# Side-chain substitutions in a minibinder against NapF

The target is the ferredoxin-type protein NapF, from Pseudomonadota.

Target sequence: MRGDFKARRAPQRPPWALTEEAFLGACSRCGECIPVCPTRIIVVVRGYPEVDFKRGECSFCGACATACKHGALLRAGNESTPWTIRAQVAENCLARHGVECRVCGDPCAVAAIRFSPRLGGPPLPEVDAGSCTGCGACVASCPAAAITLK

Starting binder sequence: SRRLKREAIRLRRKMERLLERDVSKREIEEVIEEFAEILKEMASRPYGELMREILMELLNEIAPDDPEELKKFLARVHIIHLYNYEAHFIRNQ

Backbone model:
Amino acid sequence: MRGDFKARRAPQRPPWALTEEAFLGACSRCGECIPVCPTRIIVVVRGYPEVDFKRGECSFCGACATACKHGALLRAGNESTPWTIRAQVAENCLARHGVECRVCGDPCAVAAIRFSPRLGGPPLPEVDAGSCTGCGACVASCPAAAITLK
Amino acid sequence: SRRLKREAIRLRRKMERLLERDVSKREIEEVIEEFAEILKEMASRPYGELMREILMELLNEIAPDDPEELKKFLARVHIIHLYNYEAHFIRNQ
Repeated sequence: MRGDFKARRAPQRPPWALTEEAFLGACSRCGECIPVCPTRIIVVVRGYPEVDFKRGECSFCGACATACKHGALLRAGNESTPWTIRAQVAENCLARHGVECRVCGDPCAVAAIRFSPRLGGPPLPEVDAGSCTGCGACVASCPAAAITLK
Repeated sequence: SRRLKREAIRLRRKMERLLERDVSKREIEEVIEEFAEILKEMASRPYGELMREILMELLNEIAPDDPEELKKFLARVHIIHLYNYEAHFIRNQ
């Protein structure tokens, strides 16, 4: 049982998704989670919902989990963790190539990205995993598409 | 240099005016060239050439008939200009 396209990237499911194996077993592909997303970041790929952070950020509103009637997105109480993904800055970041760029800091509502002075070039963005919520606001803003959530 | 500082401020204001309306790819190309020329003197010729090449490459990936993406890109260039102005005019004082 093998799909041709799953080797390229692991899809990011909406927040509060079960583990990927359990998610695929529970998700009925009904699409109810898509229109309820206020930032419209949930898209359909091969019938299953996934998040496209190029479209925007997750506000953690919970609407997608509330709409899911099959438990594939399961918010067990108000304090359940939506996900554990965090922003990571890749090597194609403009600052790593010597360009003064701090664009990713502007949309970060929790101020998880710091820009400390360093020798040998402009400050590099440093993500504090403890503060980062994984909302993805910095992903769409990055001019070099150098930020991923993992 | 006072001349270079005035040119940087003029470019910032040009970008602010362009952001009030739809902007063409050609207008953004002009901004990038002006920015690169300022940086060649303000920082170094290699740095100015690097900035020009990177921003032109990124701009080239945006469709010319996509005014929303062009405006978003110019807004990001405006922010990059702010941080380069800070780095090269304020911190070096």

All structures and binding effects here, however plausible, are computed rather than measured.

## Trial 1: N84H

The starting design is our first template, meaning the best design so far. It has no reliably modelled position on NapF, so N84, on binder helix 4, has no assignable partners. With histidine there, the design ranks lower. Its placement is also uncertain, leaving no contacts to explain the drop, and N84 stays.

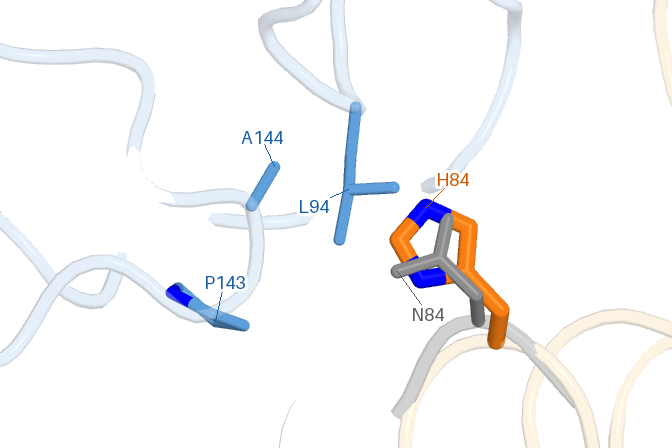
N84H near target L94, P143 and A144, with the old binder laid onto the new pose, the old side chain gray, the new one orange and target residues blue. These views use one predicted model apiece and draw its polar contacts as dashes; a bond that most other predictions lack is treated as absent in the text.

## Trial 2: Y47M

Methionine replaces Y47 on binder helix 3, whose contacts are likewise undefined. Predicted affinity is essentially unchanged. Trading the aromatic ring for a flexible thioether does not settle the binder on the target, and the template keeps its tyrosine.

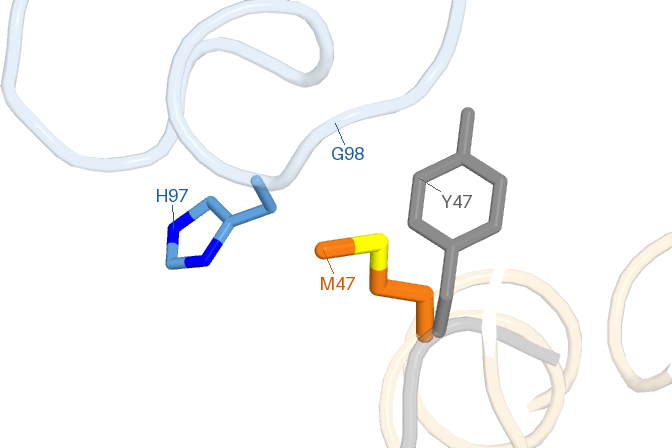
Y47M near target H97 and G98, with the old binder laid onto the new pose.

## Trial 3: E86Y

On binder helix 4, E86 has no assignable contacts and becomes tyrosine. The calculation disfavors the substitution, so the glutamate stays. The binding mode remains unresolved; losing the negative charge may matter, but this model cannot show how.

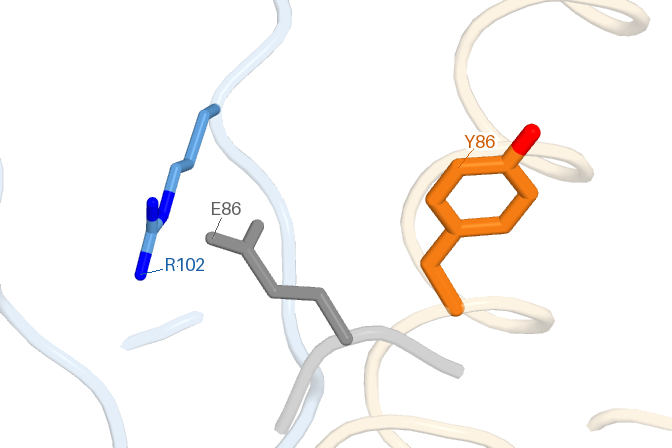
E86Y beside target R102.

## Trial 4: R76K

Lysine replaces R76, another helix 4 residue without defined partners, preserving the positive charge. This variant ranks higher and becomes the template. The binder now takes up a credible position, with K76 hydrogen bonding to the backbone of target A140 and lying against S141 and P143. Lysine's compact amino group probably suits this spot, where a target helix gives way to a loop, better than arginine's broad guanidinium does.

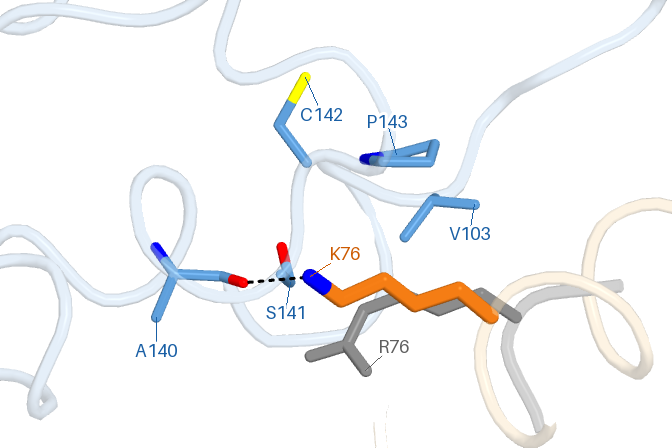
R76K with target V103, A140, S141, C142 and P143.

## Trial 5: L58Q

L58, on binder helix 3, rests against target P143 and A144. Changing it to glutamine is predicted to weaken binding greatly, and leucine is retained. The variant can no longer be placed with confidence. A likely reason is that this template depends on nonpolar packing against the proline and alanine, which a polar amide reproduces poorly.

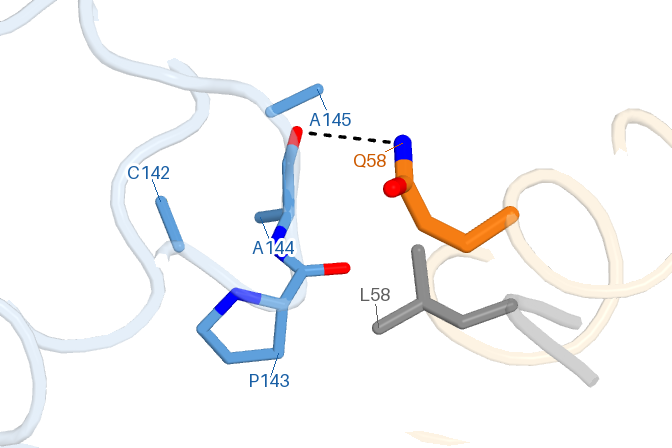
L58Q with target C142, P143, A144 and A145.

## Trial 6: K76H

Histidine takes the place of binder K76, which bonds to the target's A140 backbone and touches S141 and P143. Predicted affinity falls, and the template is unchanged. The docking becomes uncertain again. Histidine is shorter, stiffer and mostly neutral, so it may be unable to reach the backbone as lysine does.

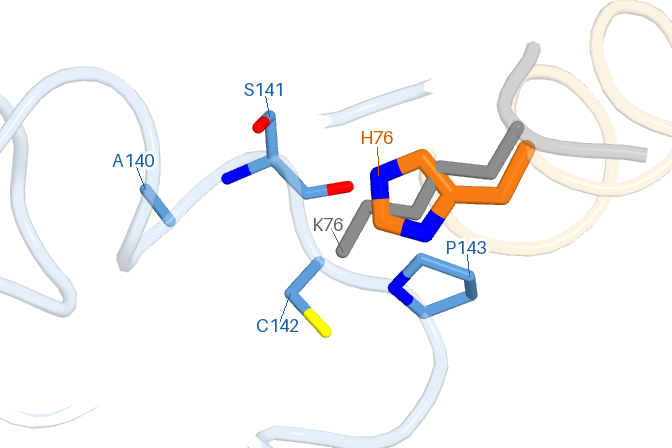
K76H with target A140, S141, C142 and P143.

## Trial 7: A75S

Binder A75, on helix 4, makes no persistent contact with NapF and is changed to serine. The two designs rank about equally, and alanine stays. Serine finds no lasting partner either. Successive residues point about 100 degrees apart around a helix, so a neighbor of K76 can easily miss the target.

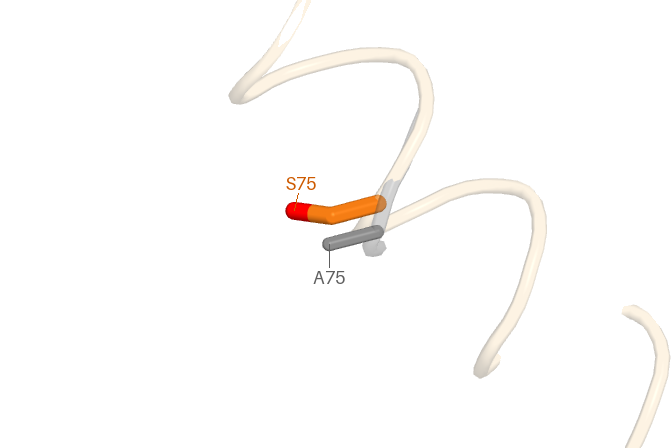
A75S, with no target residue close enough to be drawn.

## Trial 8: K76L

Here leucine replaces binder K76, with its hydrogen bond to target A140 and its packing along S141 and P143. The design ranks far lower, so lysine remains. No dependable binding mode survives. Leucine offers hydrocarbon surface but no side-chain donor, which suggests that packing alone is insufficient here, although its branched shape may also fit badly.

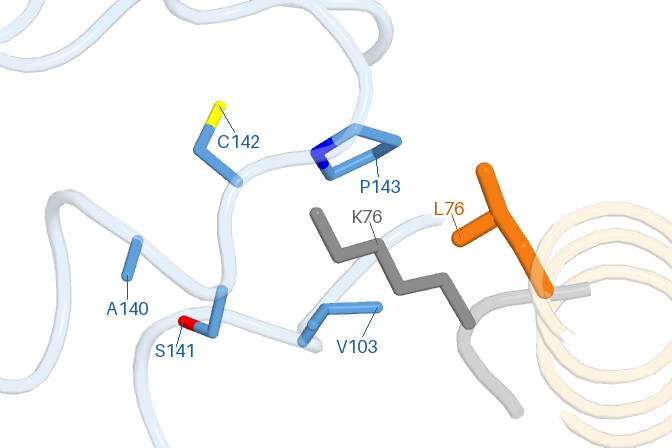
K76L with target V103, A140, S141, C142 and P143.

## Trial 9: I79K and I80V

Two isoleucines on binder helix 4 change together: I79, which touches target V103, becomes lysine, and I80, which touches target P143, becomes valine. Predicted affinity rises sharply, and both substitutions enter the template.

K79 still lies against V103, while V80 meets target L94 as well as P143. Contacts also shift farther away. Binder L39 picks up target V99 as binder L50 loses it, and binder Y47 trades its hydrogen bond to the target's E100 backbone for packing against H97 and G98. The smaller valine may let the helices seat differently, while lysine can pack with its methylenes and leave its charge in water. Neither substitution can be credited alone.

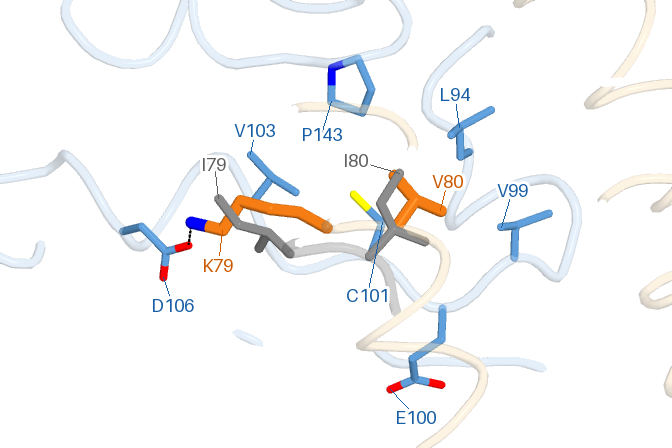
I79K and I80V with target L94, V99, E100, C101, V103, D106 and P143.

## Trial 10: K79H

Binder K79, lying against target V103, becomes histidine. The calculation strongly disfavors this, and K79 is kept. Histidine preserves the V103 contact and even touches and hydrogen bonds to target D106, but binder M51 loses target L94. Perhaps accommodating the ring disturbs the nonpolar packing elsewhere. An added hydrogen bond need not be a net gain, since both partners give up water to form it.

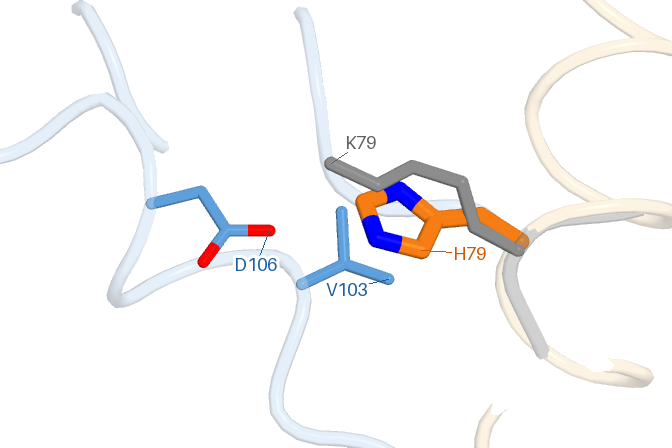
K79H with target V103 and D106.

## Trial 11: Y47A

Binder Y47 leans on the target loop at H97 and G98, and alanine removes its ring. The substitution is predicted to strengthen binding and is carried forward. A47 touches only G98, so added contact cannot explain the gain. One possibility is that the loop passes close to helix 3 here and accommodates a small side chain more comfortably.

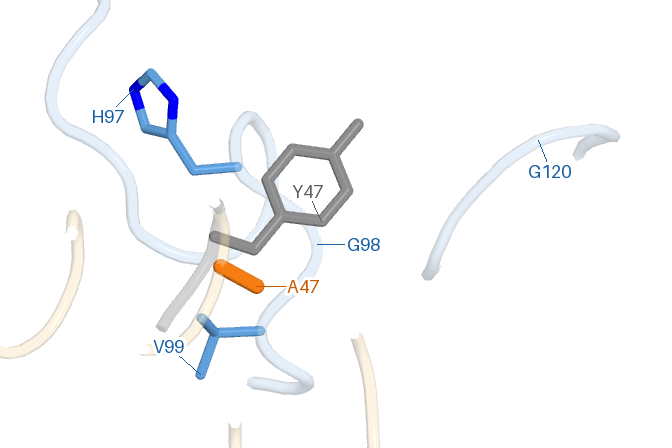
Y47A with target H97, G98, V99 and G120.

## Trial 12: K76Q

In this template, binder K76 still bonds to the backbone of target A140 and contacts S141 and P143. With glutamine in its place, the design ranks lower and is set aside. Q76 keeps the packing but loses the hydrogen bond, and new contacts from binder L55 to target P143 and binder N84 to target V99 do not compensate. Together with arginine, histidine and leucine, this points to a need for lysine's particular combination of reach and a small charged tip.

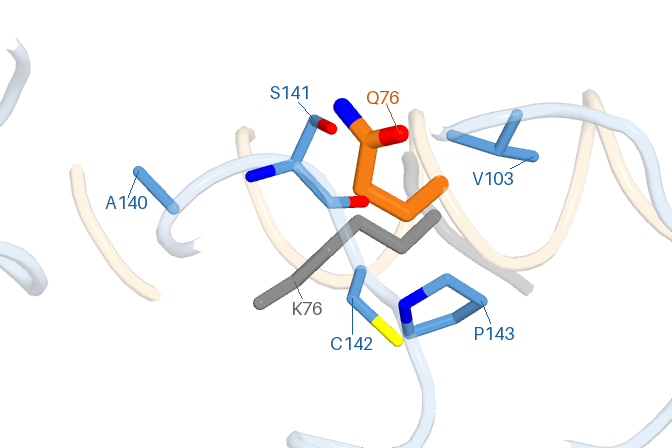
K76Q with target V103, A140, S141, C142 and P143.

## Trial 13: A47S and I54V

On binder helix 3, serine replaces A47, which touches target G98, and valine replaces I54, which sits among target N92, L94 and A144. Predicted affinity holds about level, and the template stands. S47 hydrogen bonds to the backbone of target H97, while V54 retains only A144. A polar gain could be offsetting lost packing, or both changes could be nearly neutral.

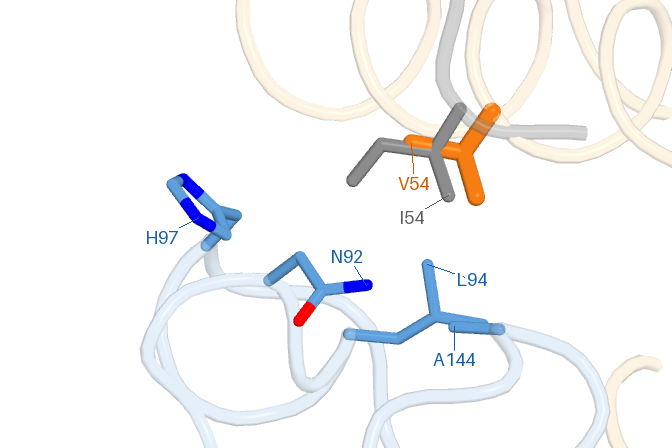
I54V with target N92, L94, H97 and A144.

## Trial 14: L50P

Binder L50, in contact with target H97, becomes proline. The ranking hardly moves, so leucine stays. P50 maintains the contact, and binder I54 now reaches H97 too. Proline usually disrupts helices, but this position lies near the start of helix 3, where its missing backbone NH probably costs less.

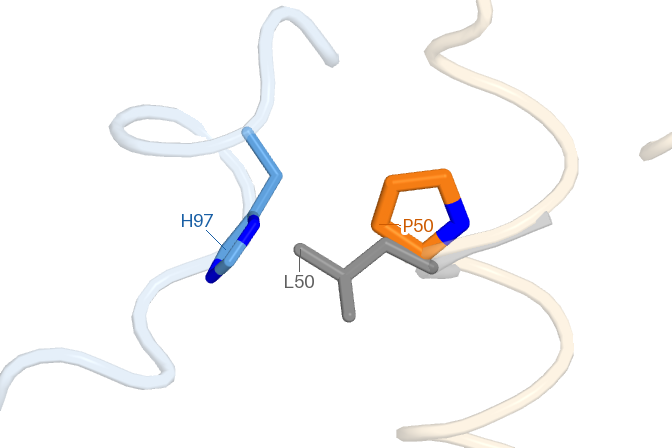
L50P beside target H97.

## Trial 15: Y83F and A87K

Binder Y83 lies across target E100, C101, R102 and V103 and hydrogen bonds to D106, while binder A87, a turn along helix 4, touches E100. They become phenylalanine and lysine, respectively. The calculation shows no clear preference, and neither is adopted. F83 keeps the ring's packing without the hydrogen bond, and K87 touches E100 without forming a salt bridge. The ring may matter more than its hydroxyl, though the lysine could be masking a loss.

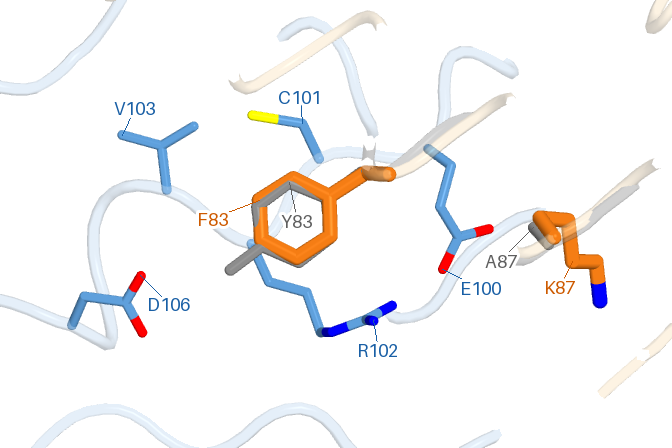
Y83F and A87K with target E100, C101, R102, V103 and D106.

## Trial 16: L58Q

Glutamine again replaces binder L58, which now rests against target A144 and A145. This time the variant ranks about the same as the template, which keeps leucine. Q58 holds both contacts, and binder L55 gains target P143. The contrast with trial 5 suggests that the intervening substitutions leave the interface less dependent on this leucine.

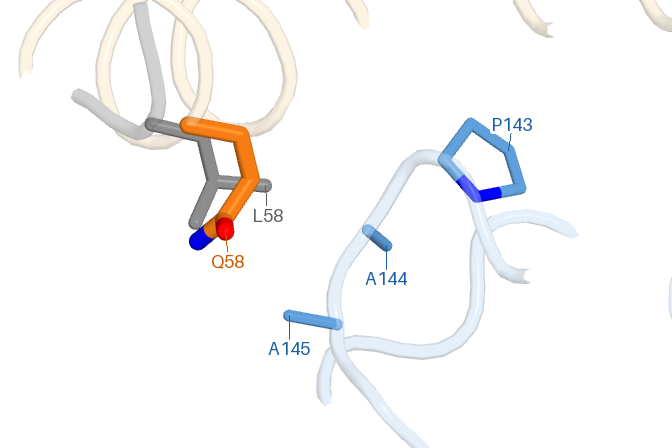
L58Q with target P143, A144 and A145.

## The design with Y47A, R76K, I79K and I80V

The best design overall comes from trial 11. It carries these four substitutions, ranks far higher than the start and has a confidently predicted interface.

Final binder sequence: SRRLKREAIRLRRKMERLLERDVSKREIEEVIEEFAEILKEMASRPAGELMREILMELLNEIAPDDPEELKKFLAKVHKVHLYNYEAHFIRNQ

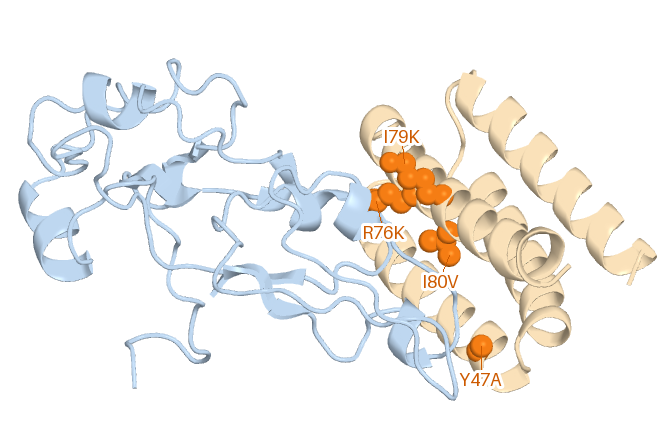
The whole final complex, with the target pale blue, the binder pale orange and the side chains changed by Y47A, R76K, I79K and I80V as orange spheres.

## What the predictions favor against NapF

The clearest preference is for lysine at binder position 76, reaching the backbone of target A140. Beside it, the models place aliphatic side chains on the patch formed by target L94, P143, A144 and A145, supplied by binder M51, I54, L58 and V80. Valine at 80 is favored in combination with lysine at 79, which lies against target V103. Along the target's H97 to V99 loop, a small residue is preferred at binder position 47, with L39 and L50 packing nearby.

An aromatic ring at binder position 83 covers target E100 to V103. Polar partners surround it: binder N84 bonds to the E100 backbone, and binder E86 and R91 form salt bridges with target R102 and E100, respectively. R91 is untested and also sits near the like charge of R102.

The predictions argue against arginine, histidine, leucine or glutamine at binder position 76, histidine at 79, and a return to tyrosine at 47. Histidine at 84 and tyrosine at 86 are disfavored too, though only tested on the poorly placed starting design. Leucine is the safer choice at 58, where tolerance for glutamine depends on the rest of the interface.